How does a small protein grip a surface that mixes an exposed strand edge, greasy patches and charges of both signs? It has to satisfy backbone hydrogen bonds and cover nonpolar groups without stranding a charge. The target here is a heme-binding protein from Bacillales, and the binder has 71 residues.

Target sequence: MRKLGLQTAKKLIDGAEQEARRIGVPMVITVVDDGGNLVAAHRMDDALLASVDISLNKAWTAVALKMSTAQLASEASTDGELYGIHATNHGRVVIFGGGIPLHQNGRIVGAVGVSGGSVNEDVQVAEAAVRVYEQLEASCGDGDSPKGEHA

Starting binder: GADAEELAEQIAVLERWLQILEDFYPGIKEEDIYPIEIVIEYDDNAYSFPGSTGKEAYQAMKAELEELRAQ

Co-folded model of the target and the binder:
């Protein structure tokens, strides 16, 4: 299994950025590895200053809790079993959509976090990054070659 | 003016990212950790802060912040 590295993270961000531009919403897009550590980030012009922190913490939350922040949102509602989880970890846990874990062979290898628009727009842009990741995983499964073929 | 407001925003974005790196990656200043890249679009330009290590990316961002503050 490959650890999620910078070259993969940049491709995911490129896909998310293209979707954000298509829908006309400036975003901050952050990718973290399986330890929740920043690998790459992209702040689009005019994206909210607050989204620098929020995009990272959406990605961190998705790794740390092994679920999308949209799924966490339903469990963290006032009627949910995880009500109050957003107050743990010094407020780092984000309980609204836009953070999505990335899987390889059933294991989490990282996550993407997107912030800048409505929750639905953030999720839509994050899903674009996930689609790029899924395409890379599908093509990588036939040839696990060194990077010499793709510079 | 608009130029002063735009400069202040670029400074604030860089300051925020540098603070995040320092808060969450305490070895960033002194250790050769894995490569990272942060890209900041500003005023129709893109500013890339890559490095062969996270330390190099961090130092590039600090250098840019110092340059902007000197304006």
């Amino acid at each position: 299994m490959r650890k999620l590295g910078l070259q993969t993270a940049k491709k995911l961000i490129d896909g998310a950025e293209q979707e954000a531009r298509r829908i006309g919403v400036p975003m901050v897009i952050t990718v973290v590895d399986d330890g929740g550590n920043l690998v790459a980030a992209h702040r689009m012009d005019d994206a909210l200053l607050a989204s620098v922190d929020i995009s990272l913490n959406k990605a961190w939350t998705a790794v740390a809790l092994k679920m999308s922040t949209a799924q966490l949102a339903s469990e963290a509602s006032t009627d949910g079993e995880l009500y109050g989880i957003h107050a743990t970890n010094h407020g780092r846990v984000v309980i609204f959509g836009g953070g999505i874990p990335l899987h390889q062979n059933g294991r989490i290898v990282g996550a993407v976090g997107v912030s800048g628009g409505s929750v639905n727009e953030d999720v839509q842009v994050a899903e674009a990054a996930v689609r790029v990741y899924e395409q890379l995983e599908a093509s990588c499964g036939d040839g696990d070659s060194p990077k010499g073929e793709h510079a | 003016g608009a130029d002063a407001e735009e400069l202040a925003e670029q400074i604030a974005v860089l300051e925020r990212w540098l603070q995040i790196l320092e808060d969450f990656y305490p070895g960033i200043k002194e250790e050769d950790i894995y490569p990272i890249e942060i890209v900041i679009e500003y005023d129709d330009n893109a500013y890339s802060f890559p490095g062969s290590t996270g330390k190099e990316a961090y130092q590039a961002m600090k250098a840019e912040l110092e340059e902007l503050r000197a304006q």

All structures and binding effects below, however plausible, are computed rather than measured. Swaps always refer to the binder.

## Mutant 1

Trp17, in the binder's first helix, rests against target Val28, Ala41 and Val52. What does W17F do?

Prediction: Binding is stronger, and this becomes the running best. Phe17 keeps target Ala41 and Val52 and trades Val28 for Arg43. The smaller ring may fit this patch more comfortably.

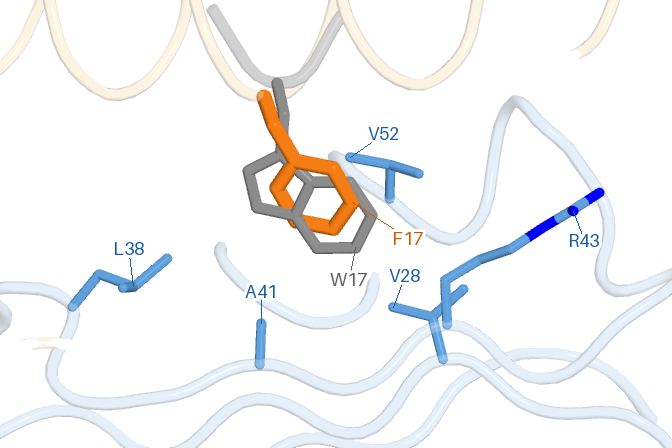
W17F with target Val28, Leu38, Ala41, Arg43 and Val52; old side chains are gray, new ones orange and target residues blue. Throughout, dashed lines are the polar contacts of just the one model drawn; only those that persist from model to model count as bonds in the text.

## Mutant 2

On the binder's first strand, Ile36 touches target Val39. Glu37 contacts target Leu6, forms a salt bridge with Lys10, and pairs its backbone with Val39 and Ala41. How does I36V/E37K fare?

Prediction: The effect is strongly negative, and no reliable bound arrangement emerges. Lys37 probably repels target Lys10, though the shorter Val36 may contribute.

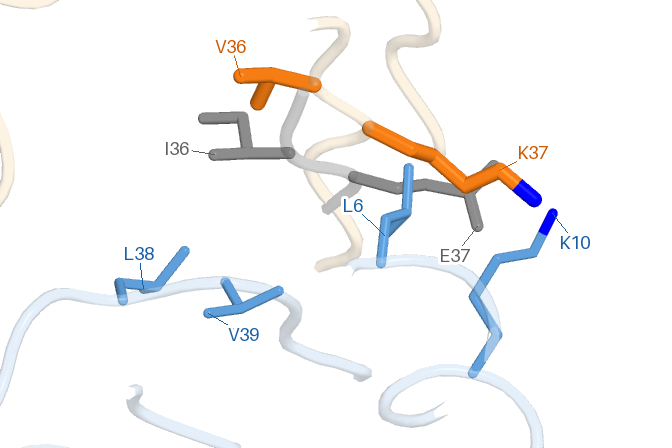
I36V/E37K overlaid on the earlier pose, with target Leu6, Lys10, Leu38 and Val39.

## Mutant 3

The binder's strand residue Ile38 lies against target Leu38. Does I38L matter?

Prediction: Affinity is lower, although the new leucine also reaches target Ala41. Contacts do not explain this; isoleucine's β-branching may suit the strand better.

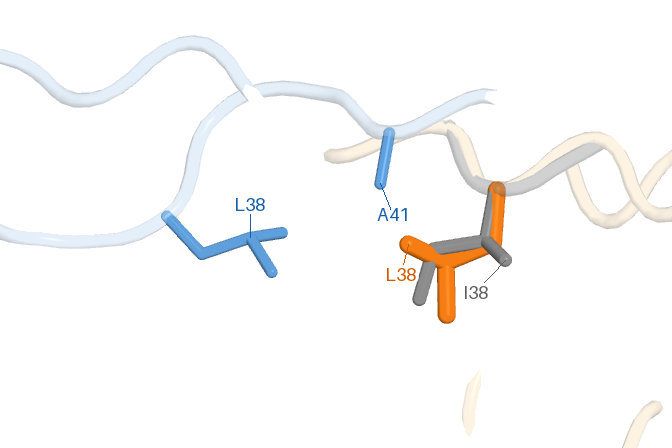
I38L with target Leu38 and Ala41.

## Mutant 4

Helix residue Phe24 touches target Leu56 and Arg92, while Glu37 pairs with target Lys10. What follows from F24Y/E37L?

Prediction: Binding is far weaker, with no trustworthy pose. Leucine cannot form the salt bridge, a likely cause, but the added tyrosine hydroxyl is not tested separately.

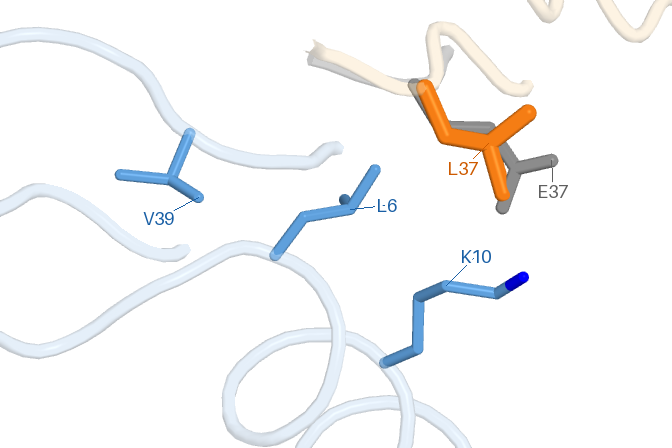
E37L overlaid on the earlier pose, with target Leu6, Lys10 and Val39.

## Mutant 5

Loop residue Pro35 touches target Leu6, which Glu37 contacts along with Lys10. What about P35V/E37D?

Prediction: Affinity falls sharply. Both positions still touch target Leu6 and the strand pairing survives, but Asp37 misses Lys10, apparently too short. Binder Tyr34 also loses its hydrogen bond to target Leu38, perhaps because replacing proline loosens the loop.

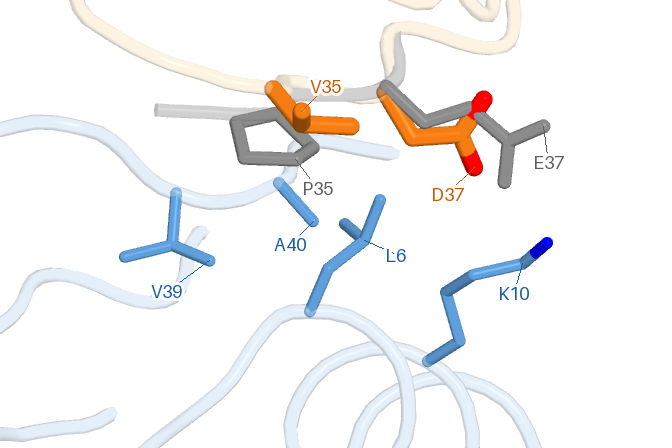
P35V/E37D with target Leu6, Lys10, Val39 and Ala40.

## Mutant 6

The binder's loop residue Asp44 lies near target Asp45 without steady contact. What does D44G change?

Prediction: The swap is harmless but brings no clear gain, even though the Gly44 backbone hydrogen-bonds to target Asp45. It is not kept.

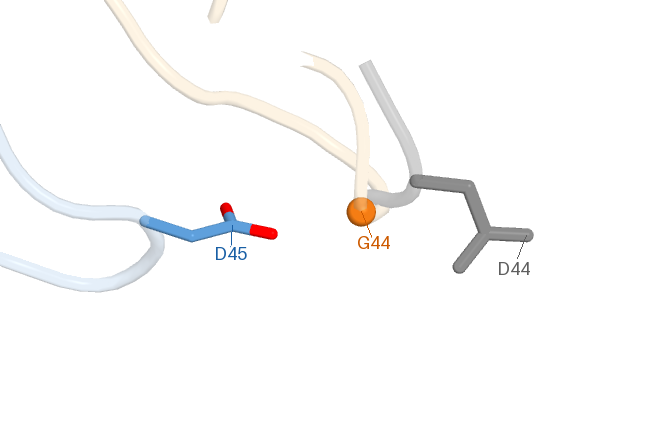
D44G with target Asp45.

## Mutant 7

Tyr42, on the first strand, only grazes target Arg43 and Asp45, and Asp44 has no steady partner. How does Y42N/D44G compare?

Prediction: The effect is positive, and both swaps join the running best. Gly44 again bonds to target Asp45, while Asn42 stays marginal. Since D44G alone is neutral, Asn42 seems to matter, possibly by helping glycine shape the turn.

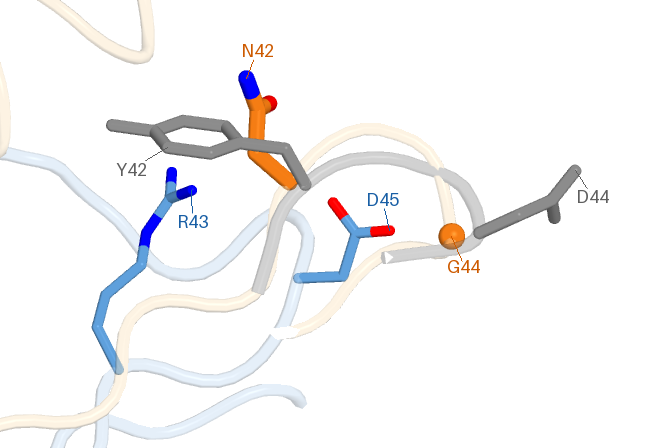
Y42N/D44G with target Arg43 and Asp45.

## Mutant 8

Strand residue Glu41 forms a salt bridge with target Arg21, hydrogen-bonds to His42, Arg43 and Asp45, and sits near Glu17. What happens with E41P?

Prediction: The swap is very harmful. Pro41 hardly reaches the target, and several helix contacts vanish too. Proline lacks both the carboxylate and the backbone NH, which probably unravels this end of the pairing.

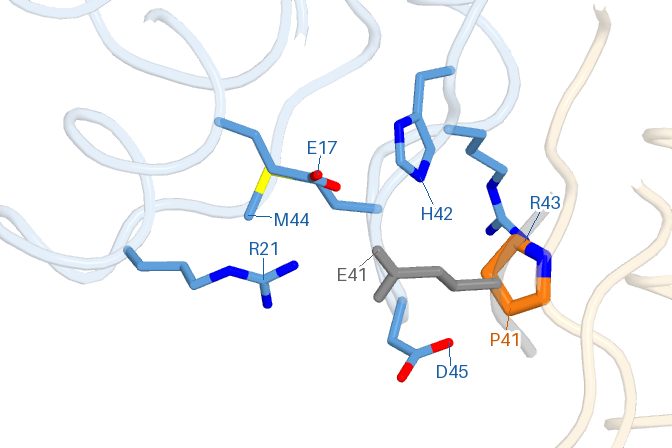
E41P with target Glu17, Arg21, His42, Arg43, Met44 and Asp45.

## Mutant 9

Along the binder's helix, Glu9 forms a salt bridge with target Arg43 near Asp46, Arg16 forms one with Asp53, and Phe24 touches Leu56 and Arg92. What is the net effect of E9D/R16E/F24R?

Prediction: Affinity is higher, and all three swaps are carried forward. Asp9 keeps target Arg43 while avoiding Asp46. Arg24 retains the old packing, takes over the bridge to target Asp53 and hydrogen-bonds to Asn57. These gains seem to outweigh like charges, binder Glu16 near target Asp53 and Arg24 near target Arg92, though no swap is isolated.

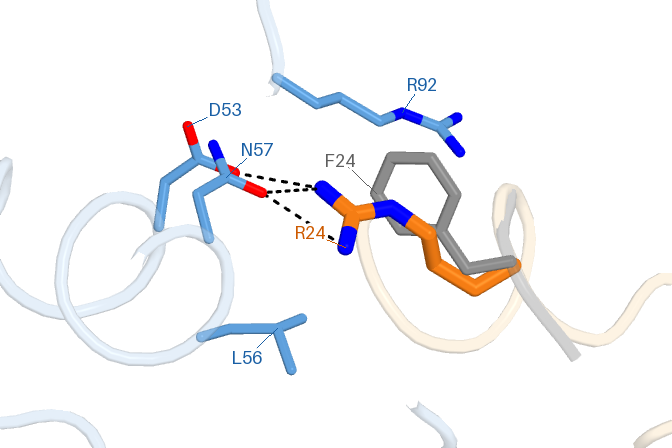
F24R with target Asp53, Leu56, Asn57 and Arg92.

## Mutant 10

Pro35 sits just before the first strand, against target Leu6. How does P35I fare?

Prediction: Binding weakens. Ile35 still touches target Leu6, but binder Tyr34 loses contacts with Asn37, Val39 and the Leu38 backbone. As with valine, the loop may miss proline's rigidity.

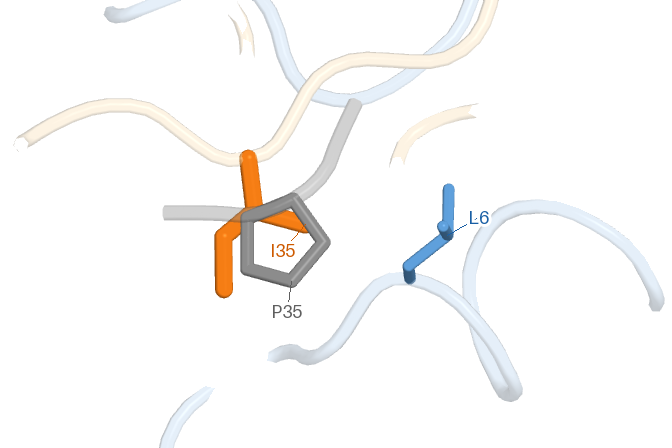
P35I with target Leu6.

## Mutant 11

Loop residue Tyr34 contacts target Asn37, Leu38 and Val39, whereas the binder's Asn45, on its second strand, has no steady partner. What does Y34P/N45K do?

Prediction: Affinity is about the same, and neither swap is kept. Neither new residue engages the target, and Pro35 leaves target Leu6. Tyrosine's contacts may be dispensable, or a stiffer loop may compensate.

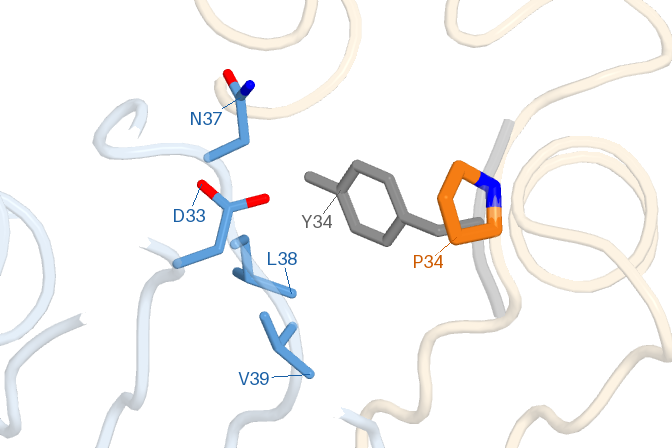
Y34P with target Asp33, Asn37, Leu38 and Val39.

## Mutant 12

The binder's helix residue Gln10 makes no lasting target contact. Does Q10E register?

Prediction: The effect is negative. Glu10 has no partner either, and binder Tyr34 slips off target Asn37. The contacts offer no clear explanation.

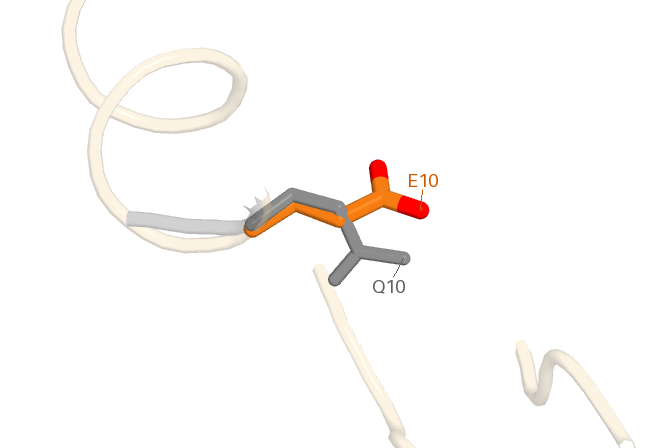
Q10E, with no target residue close enough to draw.

## Mutant 13

The binder's Val39 pairs its backbone with target Ala41 and Arg43 and touches His42. Its Asp43 and Gly44 backbones bond to target Asp45. What comes of V39F/D43Q/G44N?

Prediction: Binding is much weaker. Phe39 and Gln43 keep the old contacts, but Asn44 loses its bond, and binder Glu41 loses its hydrogen bond to target His42. A bulky ring or an altered turn could be responsible.

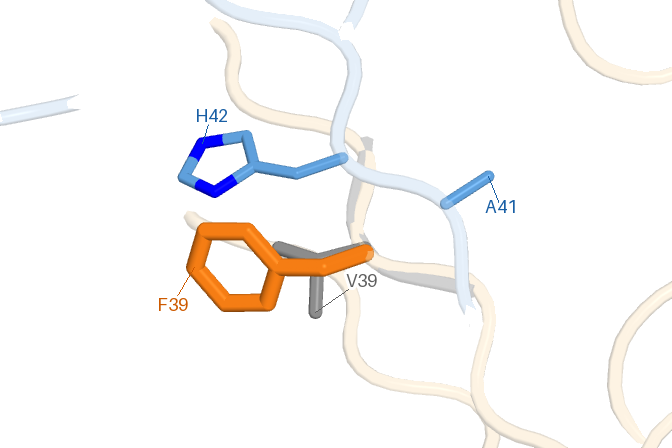
V39F with target Ala41 and His42.

## Mutant 14

Ser48, on the binder's second strand, has no steady target contact. What about S48E?

Prediction: Affinity is essentially unchanged, probably because Glu48 also stays clear of the target. The running best stands.

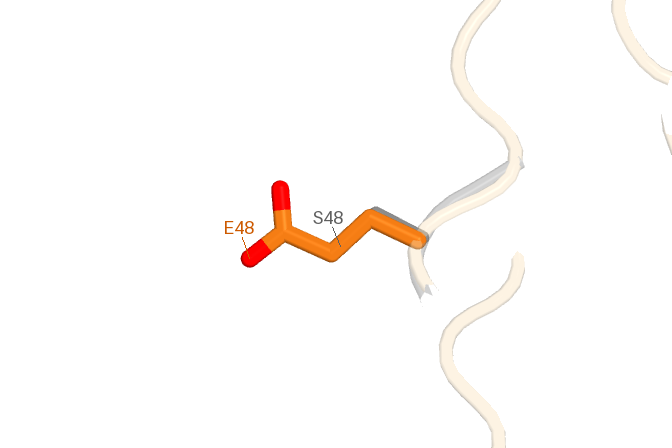
S48E, with no target residue nearby.

## Mutant 15

Binder loop residue Glu30, like Ser48, lacks a partner, while Tyr34 touches target Asn37, Leu38 and Val39. How does E30T/Y34P/S48E compare?

Prediction: The set is harmless but is not kept. None of the new residues engages the target, and Pro35 again leaves target Leu6, further suggesting that this loop's contacts are optional.

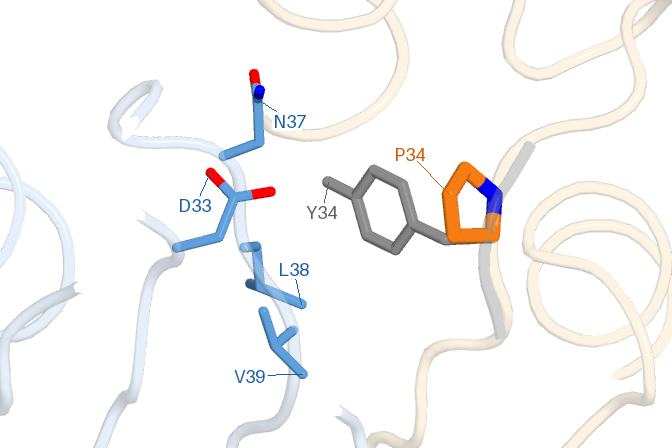
Y34P with target Asp33, Asn37, Leu38 and Val39.

## Mutant 16

Phe17 covers target Ala41 and Val52, strand residue Ile40 brushes target Arg43, and the binder's Asp43 backbone bonds to target Asp45. What does F17L/I40V/D43K do?

Prediction: Affinity is far lower. Val40 and Lys43 preserve their contacts, but Leu17 reaches only target Val52, and binder Ala12 leaves target Leu49. Leucine may underfill the patch, though the other swaps could share the blame.

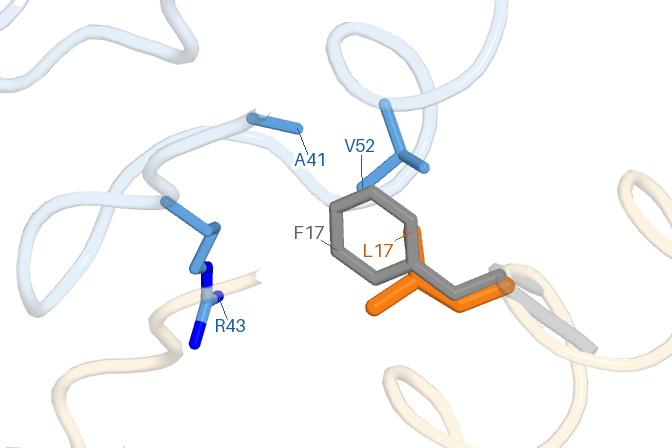
F17L with target Ala41, Arg43 and Val52.

## Mutant 17

Glu37 pairs with target Lys10, and the binder's Asp43 backbone bonds to target Asp45. What is the effect of E37Y/D43Y?

Prediction: The pair is harmful. Backbone bonds persist and Tyr37 lies against target Leu6 and Lys10, but the salt bridge disappears, along with some neighboring loop contacts. Packing probably replaces the charge pair only partly.

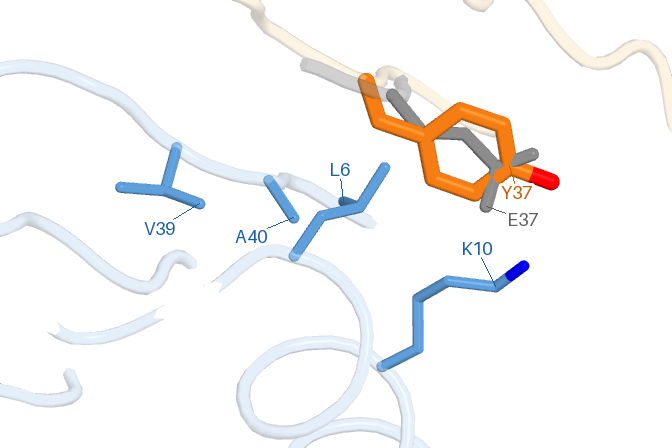
E37Y with target Leu6, Lys10, Val39 and Ala40.

## What the target wants

The best design is mutant 9, carrying E9D/R16E/W17F/F24R/Y42N/D44G, with predicted binding far stronger than the start's.

Final binder: GADAEELADQIAVLEEFLQILEDRYPGIKEEDIYPIEIVIENDGNAYSFPGSTGKEAYQAMKAELEELRAQ

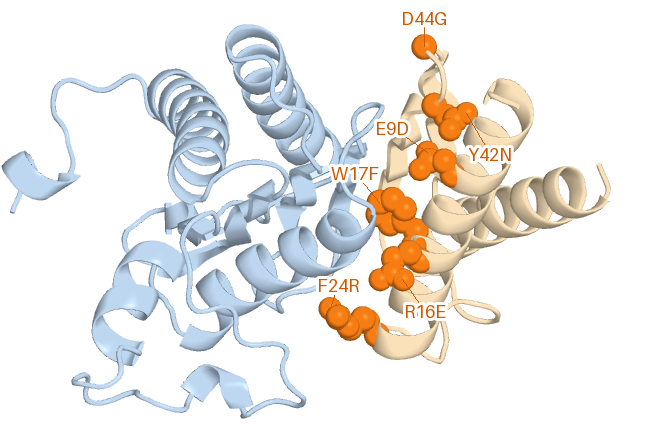
The final complex, with target pale blue, binder pale orange and side chains changed from the start as orange spheres.

The predictions favor a binder strand whose positions 37, 39 and 41 pair with the target's Val39–Arg43 edge. Glutamates at 37 and 41 reach target Lys10 and Arg21, with β-branched Ile38 and Val39 between them and Pro35 just before. In the helix, they favor Phe17 over target Ala41 and Val52 and, as a set, Asp9, Glu16 and Arg24, with salt bridges to target Arg43 and Asp53. Asn42 with Gly44 suits the turn beside target Asp45.

They argue against proline at 41, leucine at 38, isoleucine at 35 and glutamate at 10. Every mutant replacing Glu37 also has lower predicted affinity, and those with Phe39 or Leu17 fare poorly, although all of these carry other swaps. Binder positions 30, 34, 45 and 48 appear tolerant.